Side-chain swaps in a minibinder against the thioesterase PaaI

The target is the acyl-coenzyme A thioesterase PaaI from Corynebacterium.

Target sequence: MTTPSRPPFAEDLKFGPGLEFVETMYSQDRSLTTLDITITDIRPGFTEGTMTVTEELCNGHNTIQGGFLFTFADALFAGACNSSAGATTVASQVNIHFIAPAYVGDELRGVANERRSYGRNGITDVTIYRGDAIIAEFRGTSRTVGKPSK

Starting binder sequence: PSVEEIIAAMRATYEPIIVKIEALDPNDPAFEANFYALNAELMASEFGFFLLVEDSPDLDKYKAVFDEFDDRFMAILEERYPDFYEKYASQ

Structure prediction before any mutation:
């Protein structure tokens, strides 16, 4: 039996016109609930979200495992590139720099911005913050595999 | 190199890959493996040329070439490999 989960969206988040596809994508993504990720803003090519560092995400020194930072960045990356393309868009290549640790109880904020597009490819950056400190930088390339509405 | 020389290099790199994708046999058990290998080659080539031209004042001219070849790529999938295209486009 599954435990009821909260919606992965901030209470005041409103999806603008044309973003129904992305709203559905996030609503069906169970990893957001599992990692306590909340989407707080979205616009074409832009996503913002939060994740609280829980004990379950940490190593034995109470710092977050890098794989969960990566998953958080990847979730925001997906929103930015899919909201920009308006069609199914997948990651093709990613790189992450782990800059500083995060600890149990920290509230992380991630900001994803599409920087470039060329054909069906995109390049999107995600920065993860703890307060004003940058803890990770992520860059991904994406490939639109679906047919956009035009 | 001039804009025209770079565009010629883009076309010379992309055209053989597109021709190979168009020539695949959808009944070959290796069809998907062959497709994804060629697709990876195309994507890597597009990335390399984009890094070369991303700051050019003539970027729109290069983007037109990226668009042309991606449109041809998608048309091949829709017309020649429709069952595979449904799978590909829904991942």
């Amino acid at each position: 039996m599954t435990t009821p989960s909260r919606p992965p969206f901030a209470e005041d988040l409103k999806f603008g016109p044309g973003l129904e596809f992305v709203e559905t994508m996030y609503s069906q993504d169970r990893s957001l609930t599992t990692l306590d990720i909340t989407i707080t803003d979205i616009r074409p090519g832009f996503t913002e979200g939060t994740m609280t560092v829980t004990e379950e995400l940490c190593n034995g020194h109470n710092t977050i495992q890098g794989g969960f930072l990566f998953t958080f960045a990847d979730a925001l990356f997906a929103g930015a590139c899919n909201s920009s393309a308006g069609a199914t868009t997948v990651a093709s290549q990613v790189n992450i720099h782990f800059i500083a640790p995060a600890y149990v109880g920290d509230e992380l904020r991630g900001v994803a911005n599409e920087r470039r597009s060329y054909g069906r490819n995109g390049i999107t950056d995600v920065t993860i913050y703890r307060g004003d400190a940058i803890i990770a930088e992520f860059r991904g390339t994406s490939r639109t595999v679906g047919k956009p509405s035009k | 190199p001039s804009v025209e020389e770079i565009i010629a290099a883009m076309r010379a790199t992309y055209e053989p890959i597109i021709v190979k994708i168009e020539a695949l046999d959808p009944n070959d058990p290796a069809f998907e493996a062959n497709f994804y290998a060629l697709n990876a080659e195309l994507m890597a080539s597009e990335f390399g040329f984009f890094l070369l031209v991303e700051d050019s004042p003539d970027l729109d001219k290069y983007k037109a070439v990226f668009d042309e070849f991606d449109d041809r790529f998608m048309a091949i999938l829709e017309e020649r490999y429709p069952d595979f295209y449904e799978k590909y486009a829904s991942q």

All structures and outcomes here come from a prediction model rather than from measurement, and real binding may differ.

What happens when the starting binder takes F66->T and M74->E together? The pair is predicted to impair binding severely. In the binder's third helix, F66 lies against the target's Y118 and M74 against its R120. The variant has no reliable placement on the target, perhaps because both hydrophobic side chains turn polar, though neither swap can be blamed alone. The start remains the incumbent, the best design so far, on which each new variant is built.

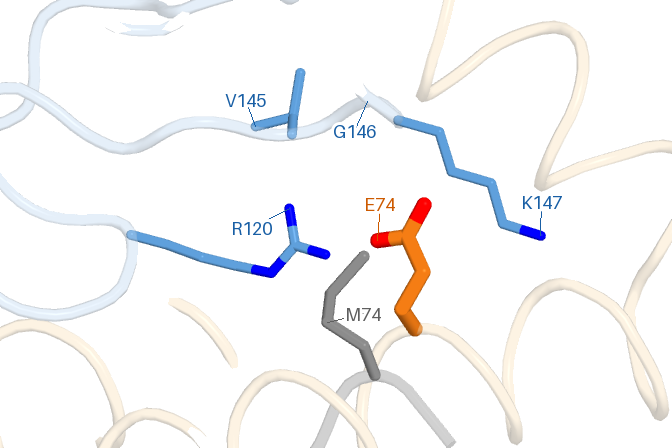
M74->E near target R120, V145, G146 and K147, with the old side chain gray, the new one orange and the target's residues blue. Here and below, any dashes link polar atoms that lie close in one sampled model; the discussion ignores those that don't recur across predictions.

How do M43->V and F47->L fare in the binder's second helix? They come out far ahead in the prediction, and both carry forward in the new incumbent. V43 keeps methionine's contact with target R143, and L47 keeps phenylalanine's with target T141. Binder E46 and D70 even lose touch with target Y118 and G119, respectively. Smaller side chains may seat the helix better against this strand, but the contacts do not explain the gain.

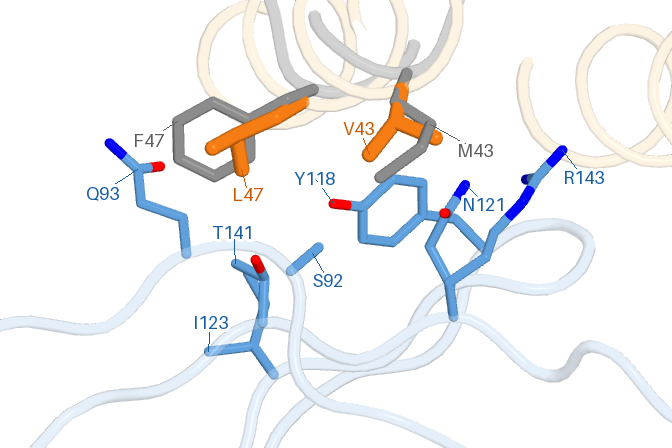
M43->V and F47->L with target S92, Q93, Y118, N121, I123, T141 and R143.

What about L47->I with Y88->W? By the model, this variant is much less likely to bind than the incumbent. Binder L47 meets target T141, and Y88, in the binder's fourth helix, meets target V145. After the swaps, no dependable complex emerges. Isoleucine's branch near the backbone or tryptophan's bulk could each be a poor fit.

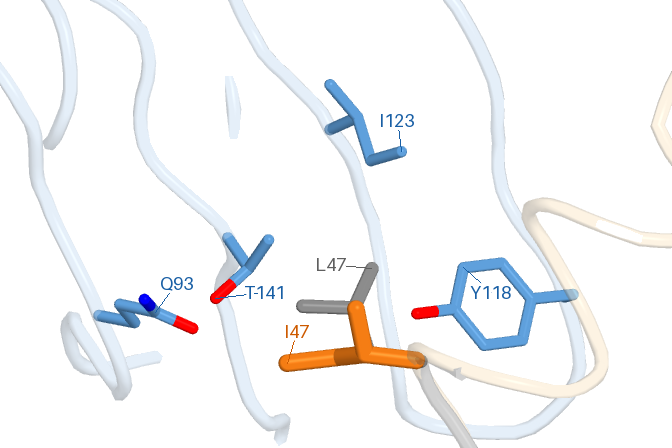
L47->I with target Q93, Y118, I123 and T141.

Does F73->R, in the third helix, make a difference? It underperforms badly in silico. Binder F73 only grazes target R143, yet with arginine there the model cannot settle on a bound arrangement. A positive charge so near a target arginine may be repelled, or the ring may help support the binder's own fold.

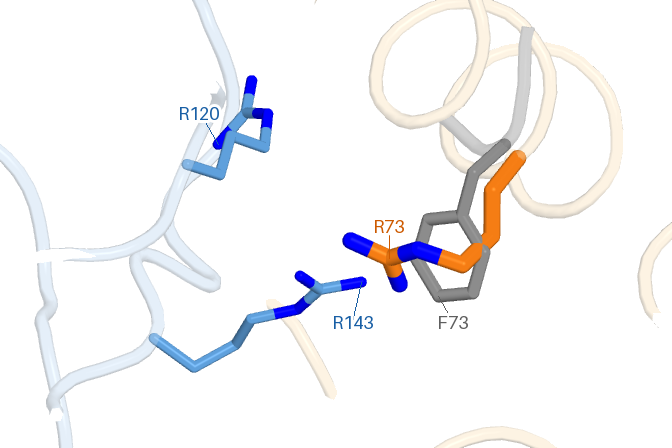
F73->R beside target R120 and R143.

What does F50->E do? It falls far behind in the prediction. From the binder's second helix, F50 rests against target R116, Y118 and I123, while the glutamate variant cannot be placed with confidence. An acid might seem to suit the arginine, but it probably cannot replace a broad nonpolar face against tyrosine and isoleucine.

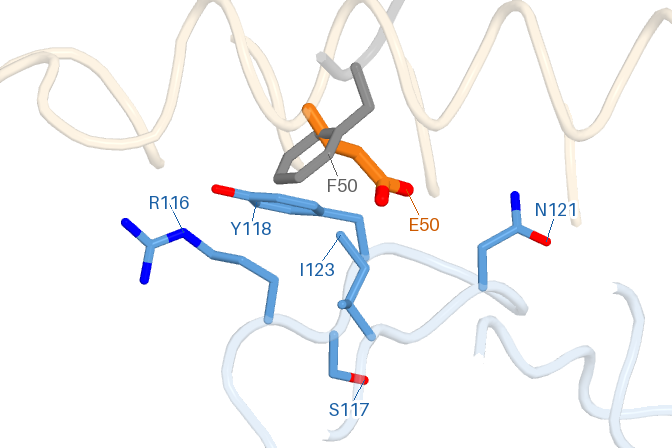
F50->E with target R116, S117, Y118, N121 and I123.

How does K63->R compare? Predicted binding is about unchanged, and the incumbent keeps its lysine. Either side chain reaches from the binder's third helix to hydrogen-bond with the backbone of target S117. Both are long, positive donors, which likely lets them do the same job.

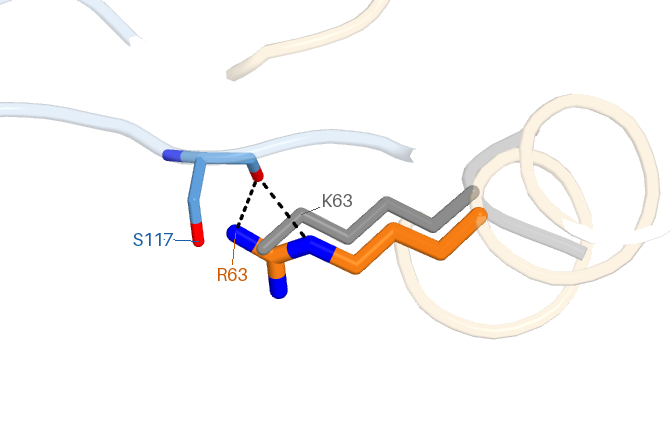
K63->R beside target S117.

What follows from pairing E54->W with D70->R? The model makes binding far less likely. At binder loop position 54, a salt bridge to target R116 gives way to simple packing. Binder R70 touches target G119 and R120 but lacks aspartate's hydrogen bond to the R120 backbone and its salt bridge to target R143. Binder E46 shifts its own salt bridge from R143 to R120, and the target's T141 and I123 lose their hydrophobic partners. Removing two acids from a face that meets arginines plausibly unsettles the interface.

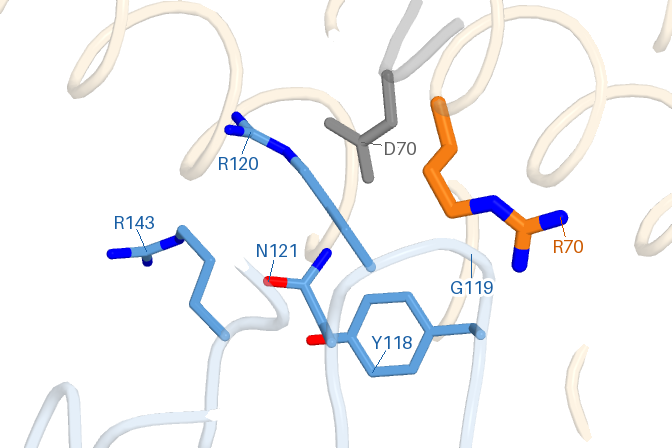
D70->R with target Y118, G119, R120, N121 and R143.

What if E46->D shortens an acid in the second helix? A large loss of binding is predicted. Binder D46 keeps the hydrogen bond to target N121 and the salt bridge to target R143, and adds packing against target Y118 and N121. However, binder L47 parts from target T141. The shorter side chain may pull the helix out of position to reach the same partners.

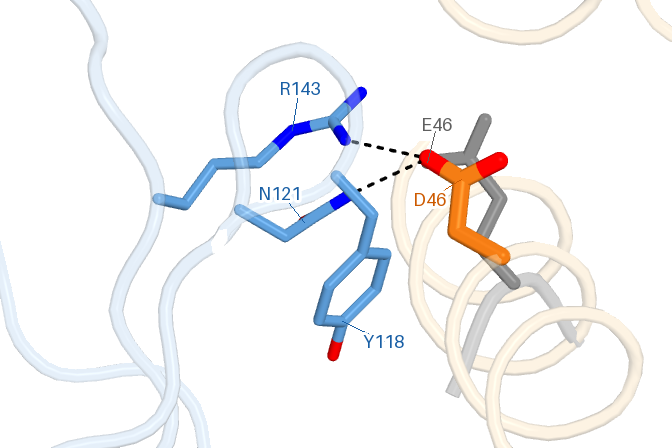
E46->D among target Y118, N121 and R143.

Where does Y88->V land? It comes out far behind the incumbent in the prediction. Valine still touches target V145, as tyrosine does, and binder A89 gains a backbone hydrogen bond with target T88. The contacts leave the loss unexplained, though the small valine may cover less of the target's loop.

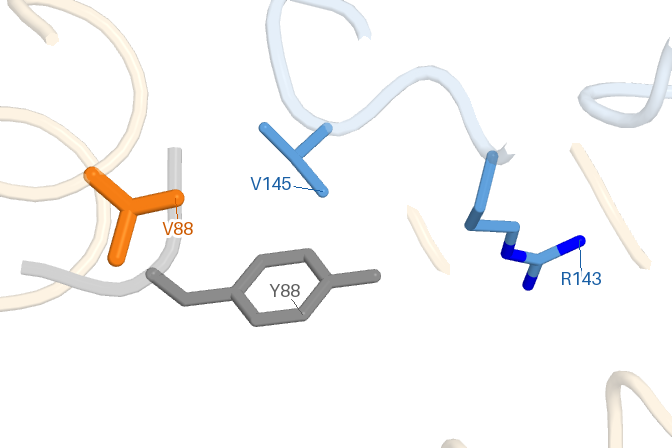
Y88->V near target R143 and V145.

How does the binder respond to F50->L? The swap is predicted to impair binding sharply. Where phenylalanine spans target R116, Y118 and I123, leucine yields no trustworthy docked structure. Being hydrophobic is apparently not enough here, and the ring's size and flatness may matter.

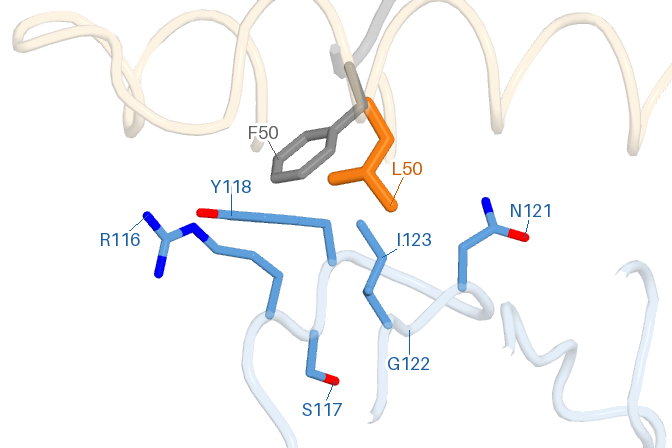
F50->L with target R116, S117, Y118, N121, G122 and I123.

What comes of adding a hydroxyl through F73->Y? The variant underperforms in silico, though less severely than the arginine one. Tyrosine brushes target R143 as lightly as phenylalanine does, and binder Y85 gains a hydrogen bond to the backbone of target V145. Neither accounts for the decline, but both swaps at binder position 73 fit a preference for a nonpolar side chain.

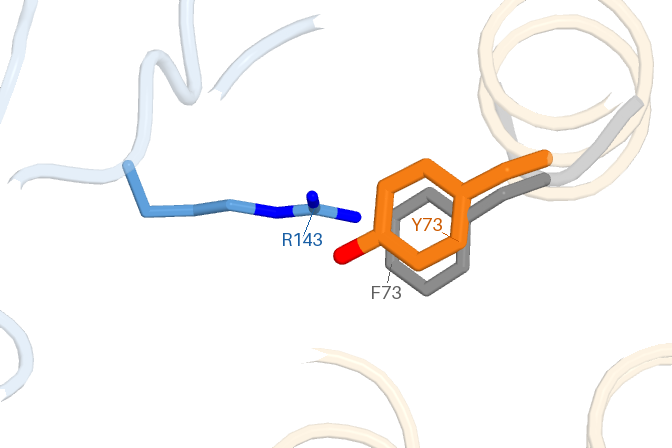
F73->Y beside target R143.

And if V19->A accompanies F50->L? Binding is again far less likely by the model, which finds no convincing complex. V19, in the binder's first helix, has no lasting contact with the target. Replacing the ring that meets target R116, Y118 and I123 with leucine is already damaging alone, so little can be concluded about the alanine.

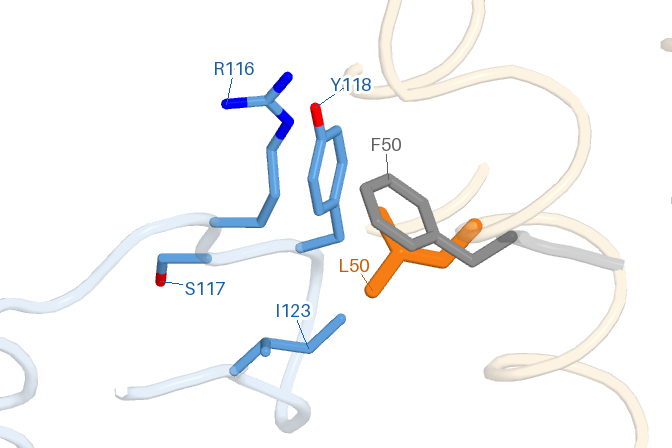
F50->L with target R116, S117, Y118 and I123.

What is the effect of F50->I plus K63->Y? Together they trail far behind in the prediction. Binder I50 still reaches target R116 and Y118 but misses I123. Binder Y63 trades lysine's hydrogen bond to the target's S117 backbone for one to target R116, and leans on Y118. Although other contacts appear, the salt bridges from binder E54 to target R116 and from binder D70 to target R143 disappear. Either swap could drive this rearrangement.

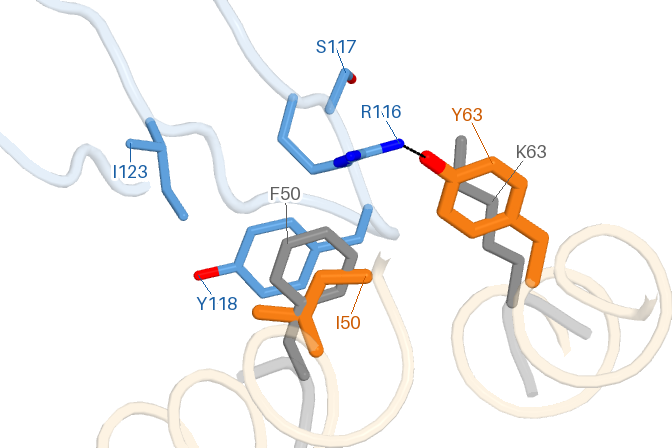
F50->I and K63->Y with target R116, S117, Y118 and I123.

How do D55->E and M74->Q perform together? They finish about level with the incumbent in silico and are not kept. In the binder's loop, the longer E55 turns a glancing contact with target R116 into a salt bridge. Binder Q74 hydrogen-bonds to target R120, where methionine simply rests against it. Binder D70 moves its salt bridge from target R143 to R120 and loses its hydrogen bond to the target backbone, while binder N39 picks up R143. The gains and losses may cancel.

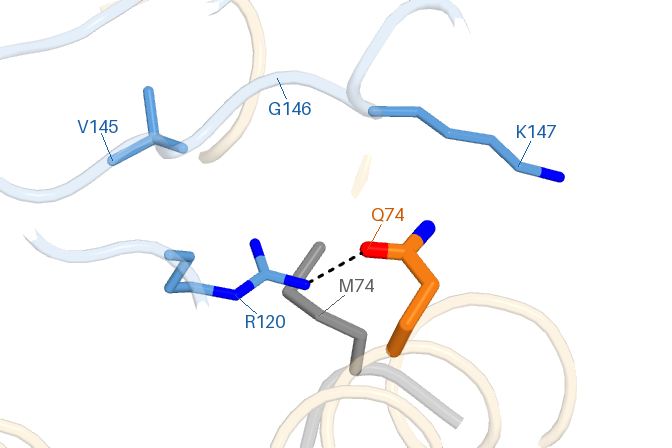
M74->Q near target R120, V145, G146 and K147.

What do F66->R and D67->Y bring to the third helix? They are predicted to impair binding heavily, leaving the binder's position uncertain. In the incumbent, F66 sits against target Y118 and D67 only skims target G119. Both variants that replace binder F66 do poorly, which suggests its ring matters, but each carries a second swap.

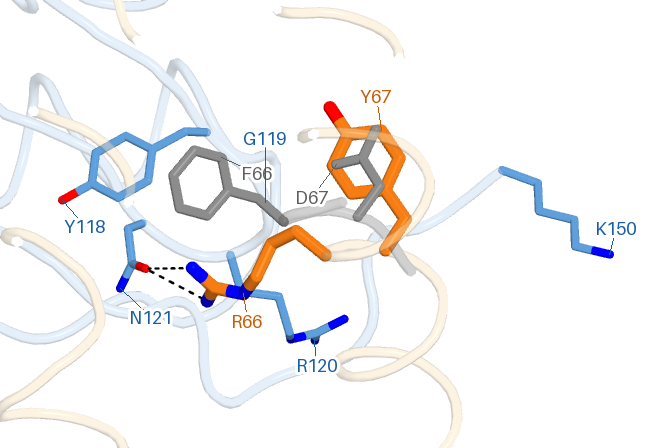
F66->R and D67->Y with target Y118, G119, R120, N121 and K150.

How does E46->Q combine with F50->V? The variant greatly underperforms in silico, with no well-defined bound structure. Glutamine could still hydrogen-bond to target N121 but cannot form glutamate's salt bridge with target R143. Valine is probably too short to cover target R116, Y118 and I123 as phenylalanine does. The two effects cannot be separated.

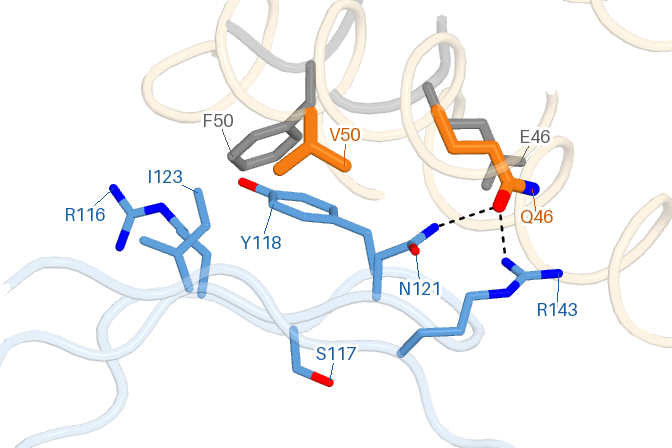
E46->Q and F50->V with target R116, S117, Y118, N121, I123 and R143.

What does A89->T change in the fourth helix? It is predicted to improve binding, and the variant becomes the incumbent. Alanine hardly reaches target T88, V145 and G146, whereas threonine settles against target G146 and K147. Binder E86 also gains a salt bridge to K147, and binder M74 a contact with target P148. The slightly larger side chain may help hold this target loop against the binder.

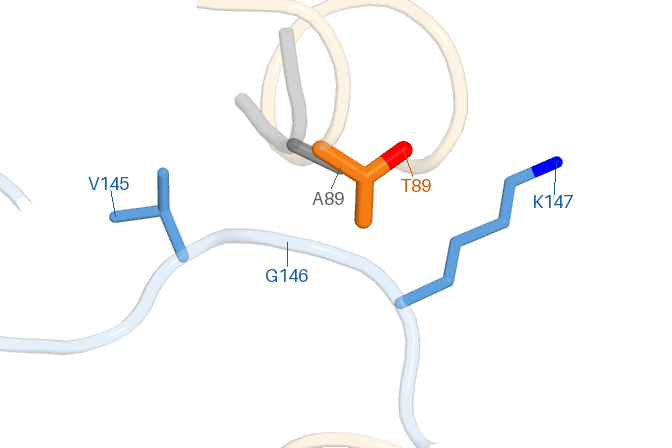
A89->T beside target V145, G146 and K147.

Which design is best overall? The one carrying M43->V, F47->L and A89->T, which comes out far ahead of the start in the prediction and has a confidently modelled interface.

Final binder sequence: PSVEEIIAAMRATYEPIIVKIEALDPNDPAFEANFYALNAELVASELGFFLLVEDSPDLDKYKAVFDEFDDRFMAILEERYPDFYEKYTSQ

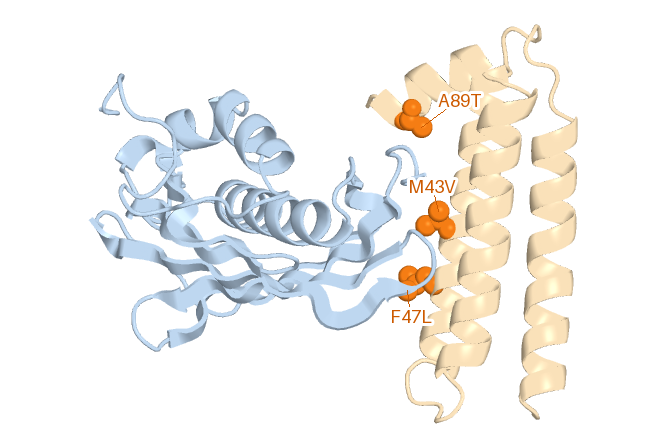
The whole final complex, with the target pale blue, the binder pale orange and side chains that differ from the start as orange spheres.

So what does this target want from a binder? The predictions favor closely fitted hydrophobic side chains, flanked by acids that meet the target's positive residues. On the binder, that means phenylalanine at 50 against target R116, Y118 and I123, probably another at 66 against Y118, and the compact pair V43 and L47 against target R143 and T141. They favor a full-length glutamate at binder position 46 for target N121 and R143, with binder E54 and D70 facing target R116 and R143. Lysine or arginine serves at binder position 63. Along the target loop from V145 to P148, they favor binder Y88 and T89, with binder E86 pairing with target K147.

The predictions disfavor replacing the ring at binder position 50, shortening the acid at 46, shrinking 88 to valine, adding polarity at 73, or giving up the acids at 54 and 70 together. Even a conservative swap that keeps its own contacts can cost a great deal of predicted binding.